Designing a nanobody against a cyanobacterial DUF5615 protein

The target is a DUF5615 domain-containing protein from Cyanophyceae, and the sequence used may be just one domain of it. The site is a largely hydrophobic patch where a helix lies beside a strand, and the binder is a 115-residue nanobody (VHH).

Target sequence: MTKIKLYMDEDMMAHSLVNALRSRGIDVTTVLEENREGFSDEAQLRWATHESRTICTANIADFVQLHIQFIETNEAHSGIILITQQQYSIGDYLRGLMKIISSRDAEDMVNQVQFLGDYLRNL

Starting nanobody: QLQLVESGGGLVQAGGSMRLSCAASRNVDYYWMGWHRQAPGKQRELVAKILLKHITYADSVKGRFTISRDNTKNTVYLQMNSLKVEDTAVYYCAAQHLGLAEVYWGQGTQVTVSS

Modelled complex:
Amino acid sequence: MTKIKLYMDEDMMAHSLVNALRSRGIDVTTVLEENREGFSDEAQLRWATHESRTICTANIADFVQLHIQFIETNEAHSGIILITQQQYSIGDYLRGLMKIISSRDAEDMVNQVQFLGDYLRNL
Amino acid sequence: QLQLVESGGGLVQAGGSMRLSCAASRNVDYYWMGWHRQAPGKQRELVAKILLKHITYADSVKGRFTISRDNTKNTVYLQMNSLKVEDTAVYYCAAQHLGLAEVYWGQGTQVTVSS
């Protein structure tokens, strides 16, 4: 069983959240740190999957469509966490992500989509 | 709690048309919404499902049935055309949030196709 590793997209709060996640021992990298700005959403999901990373993104509609496309074409992915920008505090985003990571192994995220808000409303 | 209420069932002659509706008690934007049916003595089977623009139909209904949804009304529809006697069943609305295992079911509505 392996711990979830994160790949954070280009959202506005990634720096502060990334630092908080890393301080808690979470393996996280970003689109910016990997020099992958400008790649398509499809390419980002494939790259994250090649690196065994769950992508965390605010681009909900596009990644839901990508998820369905991957499932329908029998292409695997390493998981997608969907967040809503500007709805929650950094502390809330951290708390929700930590709940997902503590309740799931990396293998549990294969071909799965999780909405961060579901973990926050259940508090 | 998500509640689903079906309507629109009844008796129809073969070759006829019928439209089913399913109203959800709250927002279902990222739910798989769909219809299943169960004929007497048979297992419940998927008829159609929809999430965003992705639609799946059972082979037995392709070209005759159309699923659609109106998210402003939290409602999913099943337009059934060219009905056959073998379409006779209780039709159940189903909803499953993307990413969760729980499926919510309506109470069902009877569709009877007479020859």
């Amino acid at each position: 069983m392996t711990k979830i590793k994160l790949y954070m997209d280009e959202d506005m709060m990634a720096h502060s959240l990334v630092n908080a996640l890393r301080s808690r021992g979470i393996d996280v990298t970003t689109v910016l740190e990997e020099n992958r700005e400008g790649f398509s959403d499809e390419a980002q999901l494939r790259w994250a999957t090649h690196e065994s990373r769950t992508i965390c993104t605010a681009n909900i509609a596009d990644f839901v469509q990508l998820h369905i496309q991957f499932i329908e074409t029998n292409e695997a992915h390493s998981g997608i966490i969907l967040i809503t920008q500007q709805q929650y505090s950094i502390g809330d985003y951290l708390r929700g992500l930590m709940k997902i990571i503590s309740s799931r192994d990396a293998e549990d995220m294969v071909n799965q989509v999780q909405f961060l808000g579901d973990y926050l409303r259940n508090l | 709690q998500l509640q689903l209420v079906e309507s629109g069932g009844g008796l129809v002659q073969a070759g006829g048309s019928m439209r089913l509706s399913c109203a959800a008690s709250r927002n279902v934007d990222y739910y798989w919404m769909g219809w299943h049916r169960q004929a007497p003595g048979k297992q419940r089977e998927l008829v159609a499902k929809i999430l965003l623009k992705h639609i799946t139909y059972a082979d037995s209904v392709k070209g005759r049935f159309t699923i659609s949804r109106d998210n402003t009304k939290n409602t999913v529809y099943l337009q059934m055309n060219s009905l056959k006697v073998e379409d006779t069943a209780v039709y159940y609305c189903a909803a499953q949030h993307l990413g969760l295992a729980e499926v919510y079911w309506g109470q069902g509505t009877q569709v009877t196709v007479s020859s």

Residues are numbered sequentially along each chain, not by an antibody scheme. At the start, the nanobody's CDR1 places Tyr30 against target Ile60, Val64 and Phe115, and Trp32 against Ile68. In CDR2, Leu51, Leu52 and His54 together cover target Val64 and Ile68. In CDR3, His97 rests on target Phe115, Leu98 sits among Val64, Val113 and Phe115, and the Gly99 backbone hydrogen-bonds to Gln114.

Each candidate is built from the incumbent, the best design so far, and compared with it. All structures and changes in binding described here are predictions, and none comes from an experiment.

1. L52M, in CDR2, raises predicted affinity. Leucine reaches only Val64 on the target helix, whereas methionine lies across Ala61, Val64 and Gln65. Its longer, unbranched side chain probably follows the helix surface more easily. This candidate becomes the incumbent.

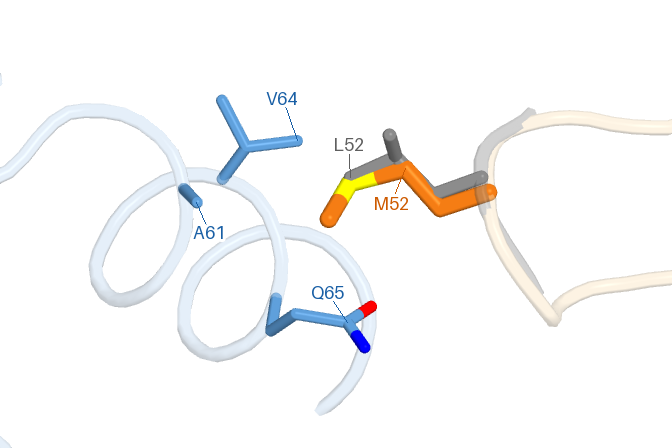
L52M beside target Ala61, Val64 and Gln65, with the old side chain gray, the new one orange and target residues blue. Here and below, any dashes link polar atoms that lie close in one sampled model; only those that persist from model to model count as bonds in the text.

2. With L100H, in CDR3, the modelled interaction gets stronger. Leu100 only grazes target Asp118, while histidine forms a hydrogen bond with it. A carboxylate gains little from a hydrocarbon neighbour, so giving it a polar partner is the likely benefit. His100 is carried forward along with Met52.

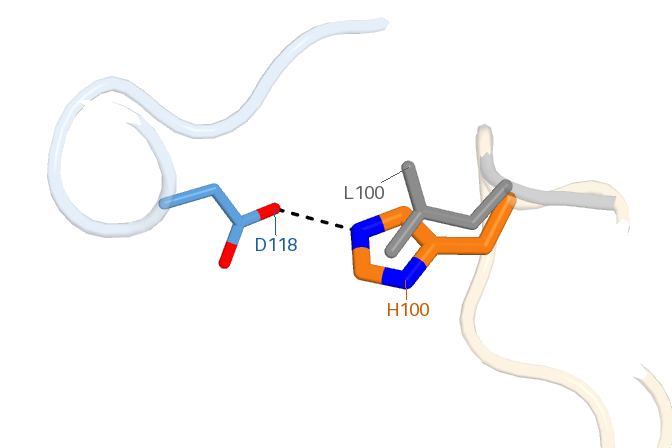
L100H next to target Asp118.

3. Y30V, in CDR1, scores about level with the incumbent. Valine keeps the contact with target Phe115 but gives up Ile60 and Val64. Meanwhile, in CDR2, Leu51 gains contact with target Val64, Lys53 meets Gln65, and His54 hydrogen-bonds to the Gln65 backbone. The gains and losses appear to cancel, and the incumbent stays.

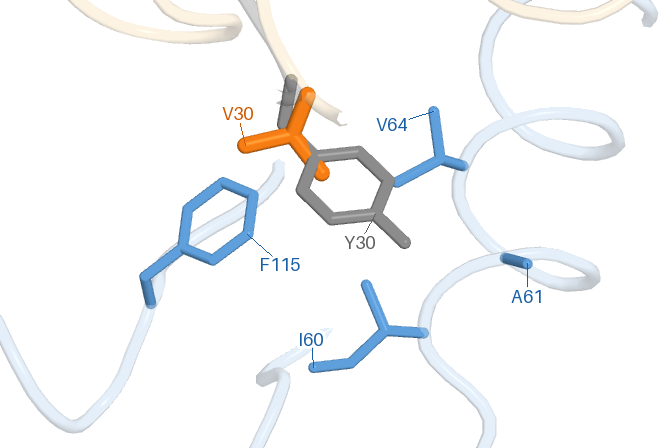
Y30V with target Ile60, Ala61, Val64 and Phe115.

4. H54R makes the nanobody far less likely to bind, by the model. Arginine retains histidine's contact with target Ile68 and adds both packing on Gln69 and a salt bridge to Glu72, though binder Leu98 loses target His67. These contacts do not readily explain so large a drop. One possibility is that the salt bridge fails to repay the cost of desolvating and ordering a long, charged side chain. His54 stays.

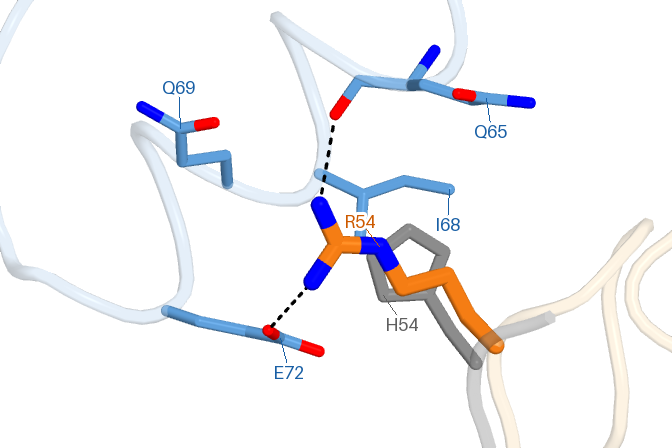
H54R alongside target Gln65, Ile68, Gln69 and Glu72.

5. H97R, H100L and A101R together leave predicted affinity essentially unchanged. Arg97 still rests on target Phe115 and forms a salt bridge with Asp118, but it also approaches the like-charged target Arg121. Returning to Leu100 removes the hydrogen bond to Asp118, and binder position 101 makes no lasting contact with either side chain. One interaction with Asp118 may be standing in for another. None of these replacements is kept.

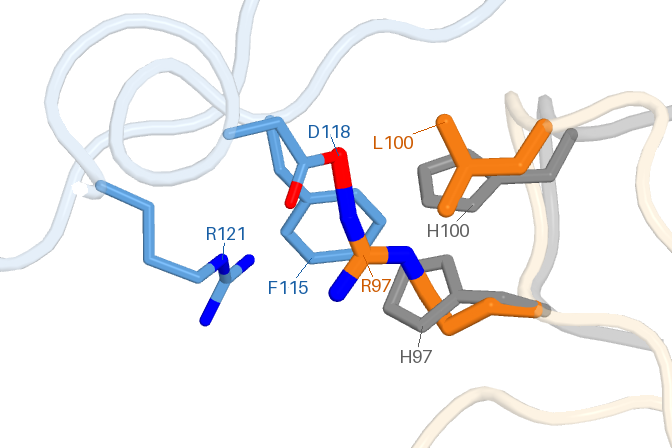
H97R and H100L near target Phe115, Asp118 and Arg121.

6. The candidate with W32Y, M52D and K53Y scores far below the incumbent and is dropped. Beforehand, Trp32 covers target Ile68, Met52 lies on Ala61 and Val64, and Lys53 brushes Gln65. The variant cannot be placed reliably on the target, so its contacts are unknown. A charged aspartate facing nonpolar residues is a plausible problem, but the three replacements cannot be separated.

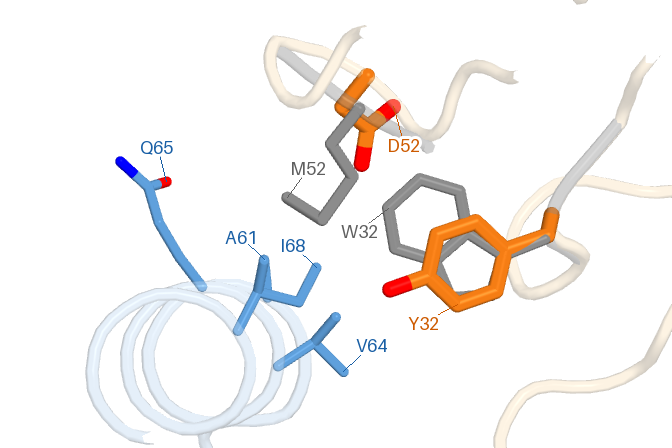
M52D and W32Y overlaid on the incumbent's pose, with target Ala61, Val64, Gln65 and Ile68.

7. Combining Y30F, M52D and G99Y lowers predicted affinity sharply, and the incumbent stands. No dependable binding geometry emerges. Phenylalanine preserves the ring that meets target Ile60, Val64 and Phe115, so it looks like the mildest change. Aspartate again replaces a nonpolar contact, and tyrosine adds bulk where glycine skims target Val113 and Gln114. Either could be costly, but neither is isolated here.

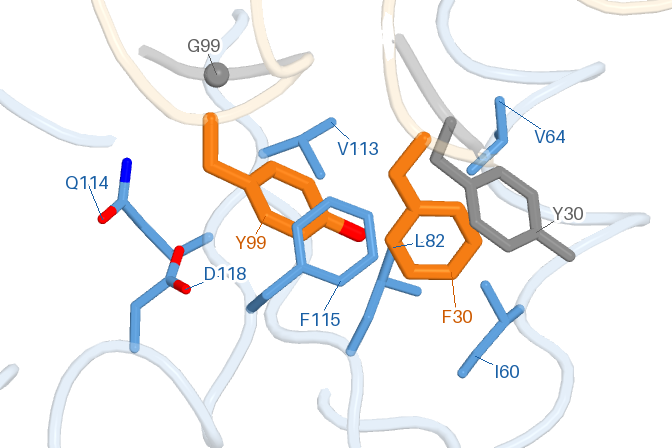
Y30F and G99Y overlaid on the incumbent's pose, with target residues including Ile60, Val64, Val113, Gln114 and Phe115.

8. G99L alone makes the modelled interaction much weaker. Gly99 lies lightly against target Val113 and Gln114, and with leucine there the model finds no convincing placement for the nanobody. The side chain may be too large for the space beside the strand, or it may disturb the shape of CDR3. Glycine is retained.

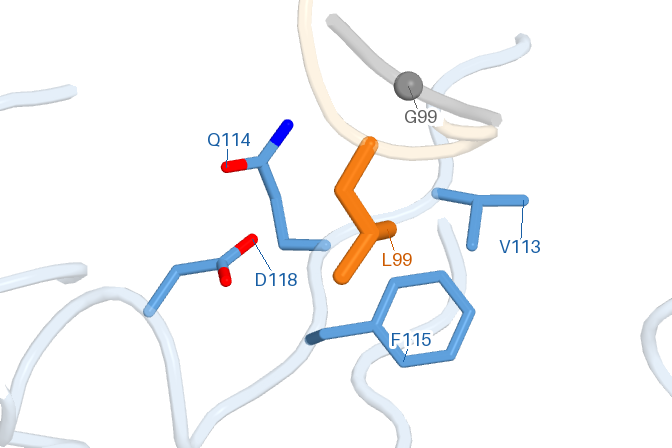
G99L overlaid on the incumbent's pose, beside target Val113, Gln114, Phe115 and Asp118.

9. After M52H, predicted affinity is lower. Methionine covers target Ala61 and Val64, while histidine holds no stable contact with the target, and binder Leu98 also loses His67. A rigid, polar ring seems a poorer match for this part of the helix than a flexible, nonpolar chain. Met52 remains.

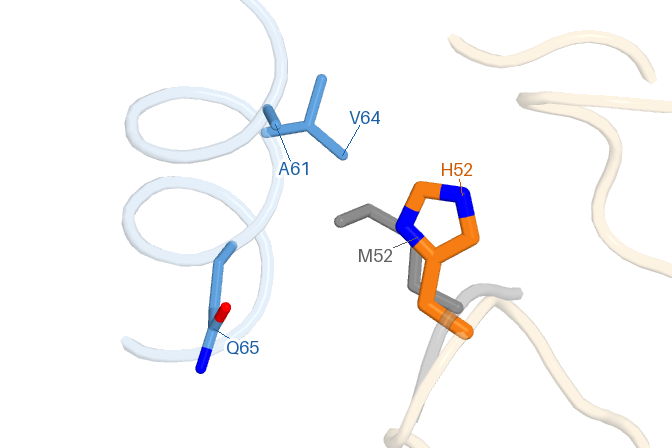
M52H facing target Ala61, Val64 and Gln65.

10. G99N scores far below the incumbent. Where glycine hardly touches the strand, asparagine packs against target Val113 and hydrogen-bonds to its backbone. However, both neighbours in the binder lose something: Leu98 its contact with target His67, and His100 its hydrogen bond to Asp118. Accommodating asparagine apparently shifts the loop at a cost greater than the local gain, and the replacement is discarded.

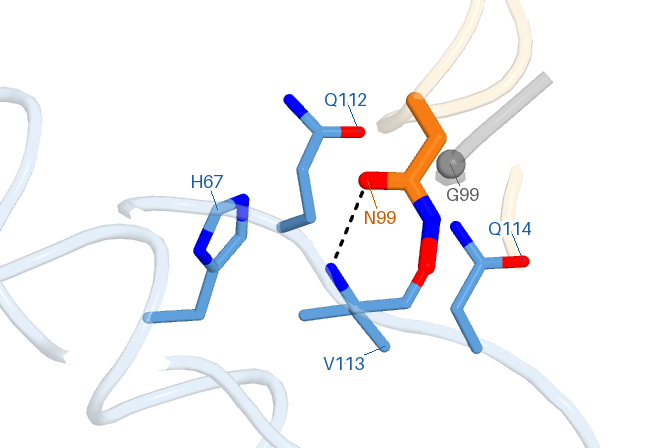
G99N among target His67, Gln112, Val113 and Gln114.

11. With Y30H, the model rates the nanobody much less likely to bind. Histidine keeps target Ile60 and Phe115 but loses Val64, and binder Leu98 again parts from His67. Holding a polar ring against this hydrophobic patch may carry a desolvation penalty. The incumbent is unchanged.

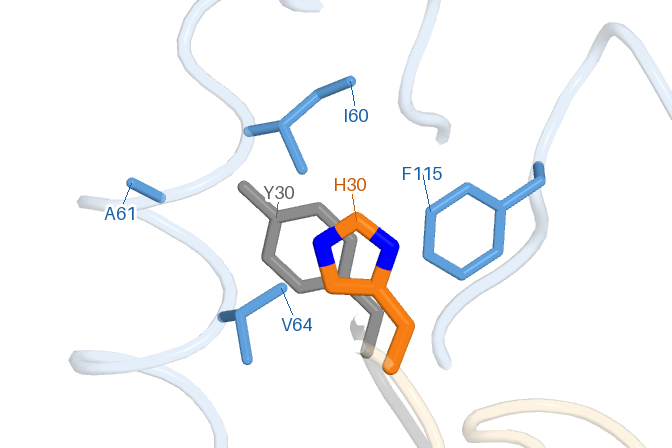
Y30H beside target Ile60, Ala61, Val64 and Phe115.

12. G99M brings a large fall in predicted affinity and is not kept. In place of glycine's light contact with target Val113 and Gln114, there is no trustworthy complex to inspect. Methionine is more flexible than leucine yet fares similarly, which suggests that flexibility cannot make up for bulk here.

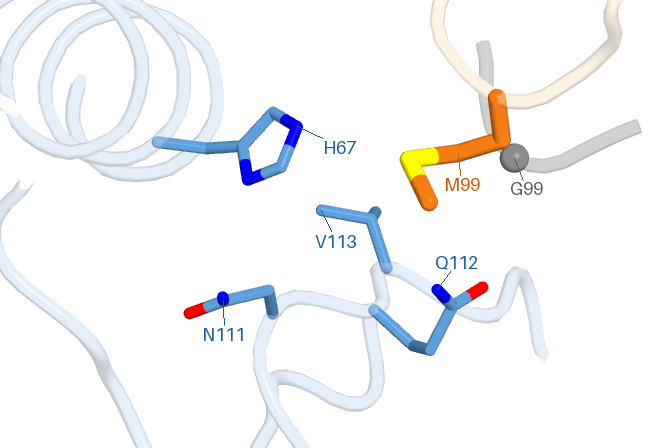
G99M with target His67, Asn111, Gln112 and Val113.

13. Y30F, M52H and L98D together greatly weaken the modelled interaction, so the incumbent holds. The variant's position on the target is uncertain. Tyr30, Met52 and Leu98 all meet target Val64 in the incumbent, and Leu98 also touches His67 and Phe115. Burying an aspartate there would probably be expensive, but M52H is already unfavorable alone, so the loss cannot be assigned to one replacement.

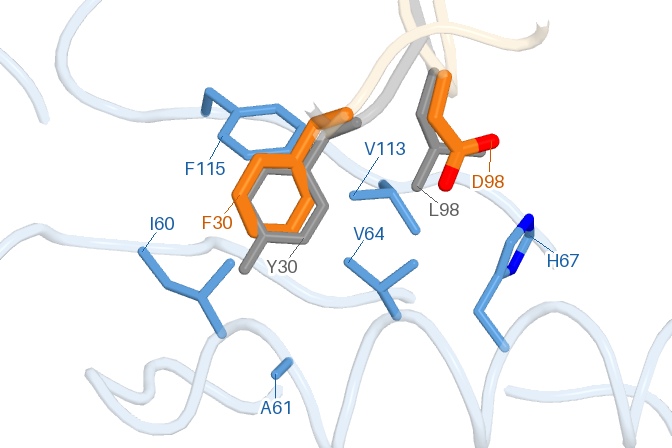
Y30F and L98D overlaid on the incumbent's pose, with target Ile60, Ala61, Val64, His67, Val113 and Phe115.

14. L98T scores below the incumbent. Leucine sits firmly against target Val64, His67 and Phe115, whereas threonine only brushes these residues and Val113. The shorter, more polar side chain seems to underfill the space between helix and strand, and it is not adopted.

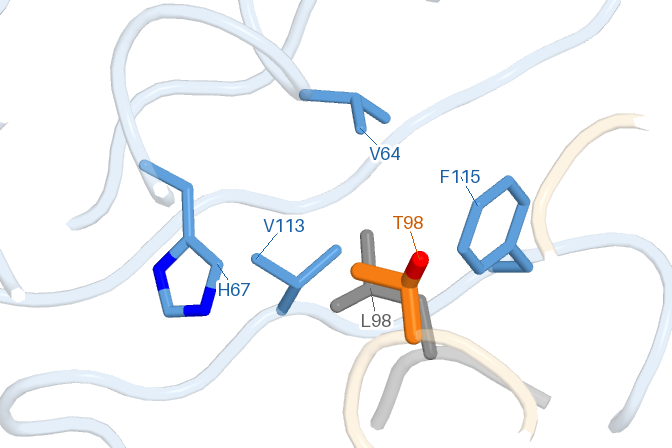
L98T among target Val64, His67, Val113 and Phe115.

15. Y30M lowers predicted affinity. Methionine keeps only Phe115 of tyrosine's target contacts, and binder Leu98 loses His67. Valine gives up the same Ile60 and Val64 contacts without a net penalty, but it comes with CDR2 gains that are absent here. How the rest of the nanobody settles may therefore matter as much as what position 30 touches. The incumbent stays.

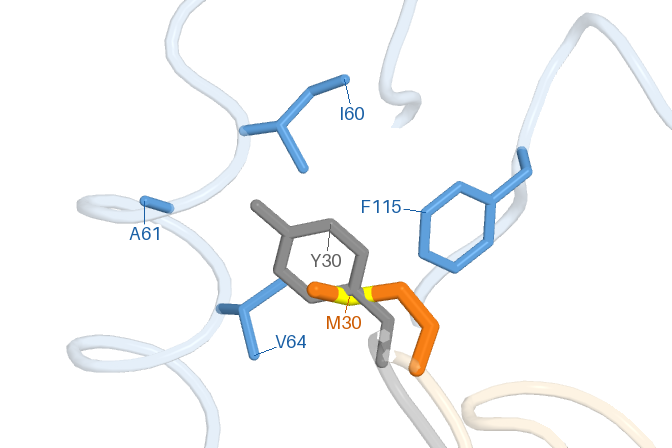
Y30M near target Ile60, Ala61, Val64 and Phe115.

16. With Y30V, L98I and G99A, predicted affinity is much higher. Ile98 keeps leucine's contacts with target Val64, His67 and Phe115 and also reaches Ile68. Ala99 rests on Phe115, where glycine only skimmed Val113 and Gln114. Val30 again retains just Phe115, and the CDR2 gains of candidate 3 return: Leu51 on target Val64, Lys53 on Gln65, and the His54 hydrogen bond to the Gln65 backbone. Since Y30V alone is neutral, the improvement presumably needs one or both CDR3 replacements, perhaps in cooperation with valine. All three enter the new incumbent.

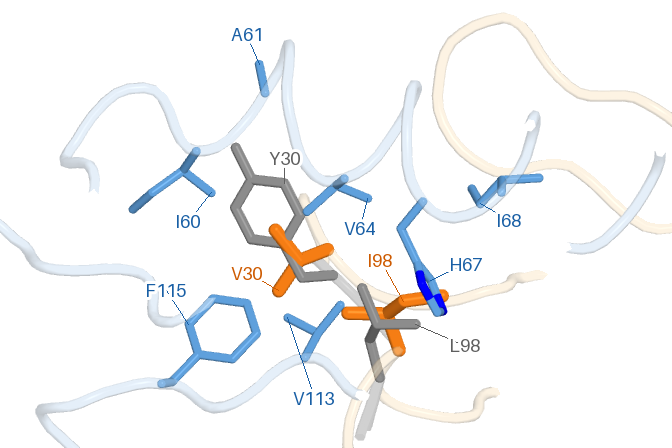
L98I and Y30V with target Ile60, Ala61, Val64, His67, Ile68, Val113 and Phe115.

17. H100P leaves the nanobody far less likely to bind, according to the model. The hydrogen bond to target Asp118 disappears, and proline merely grazes Gln112. Over in CDR2, His54 loses its bond to the target Gln65 backbone and its contact with Gln69. Proline cannot donate a hydrogen bond and restricts the backbone, so it may also alter how the whole nanobody sits. His100 is kept.

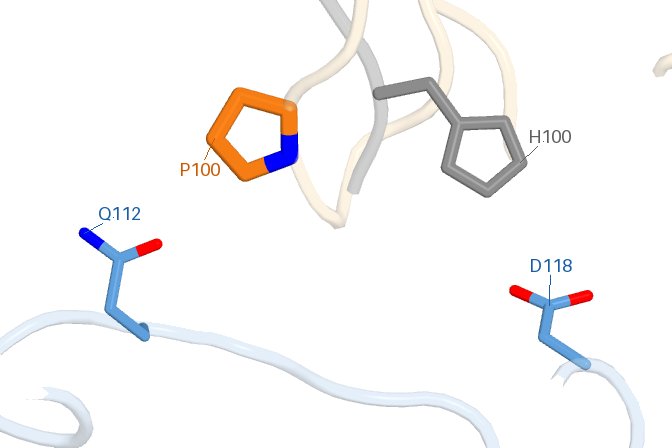
H100P near target Gln112 and Asp118.

The best design overall is candidate 16, which carries Y30V, L52M, L98I, G99A and L100H. It scores far above the starting nanobody, and its interface is predicted with confidence.

Final nanobody: QLQLVESGGGLVQAGGSMRLSCAASRNVDVYWMGWHRQAPGKQRELVAKILMKHITYADSVKGRFTISRDNTKNTVYLQMNSLKVEDTAVYYCAAQHIAHAEVYWGQGTQVTVSS

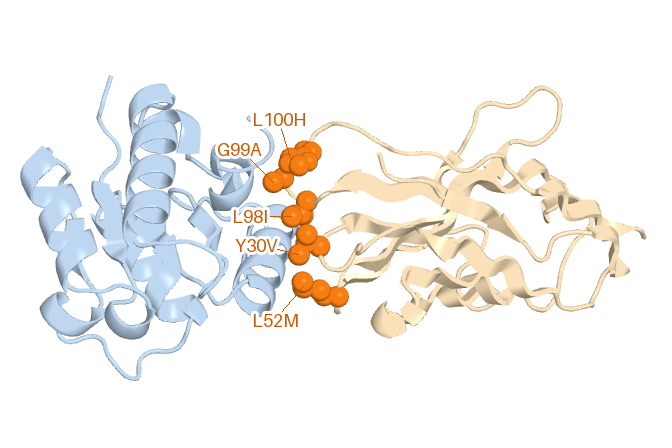
The whole final complex, with the target pale blue, the nanobody pale orange and side chains that differ from the start as orange spheres.

For this target, the predictions favor a hydrophobic centre over Val64, Ile68 and Phe115, with hydrogen bonds around its edge. Binder position 98 bridges helix and strand and does best with a substantial aliphatic side chain, isoleucine in the best combination. Val30, His97 and Ala99 gather around target Phe115, while Trp32 and Leu51 cover Ile68. Position 52 prefers a flexible, nonpolar methionine along target Ala61, Val64 and Gln65. At the edge, the model favors histidine at binder positions 54 and 100, bonding to the target's Gln65 backbone and Asp118 respectively.

The predictions argue for keeping position 99 as small as glycine or alanine, and for valine or tyrosine over histidine or methionine at 30. They disfavor histidine at 52, arginine at 54, threonine at 98 and proline at 100. Aspartate at 52 or 98 also looks risky, though it appears only alongside other replacements. A new salt bridge or hydrogen bond can accompany a large predicted loss, so check that the surrounding contacts survive, particularly those of binder position 98 with target His67 and of position 100 with Asp118.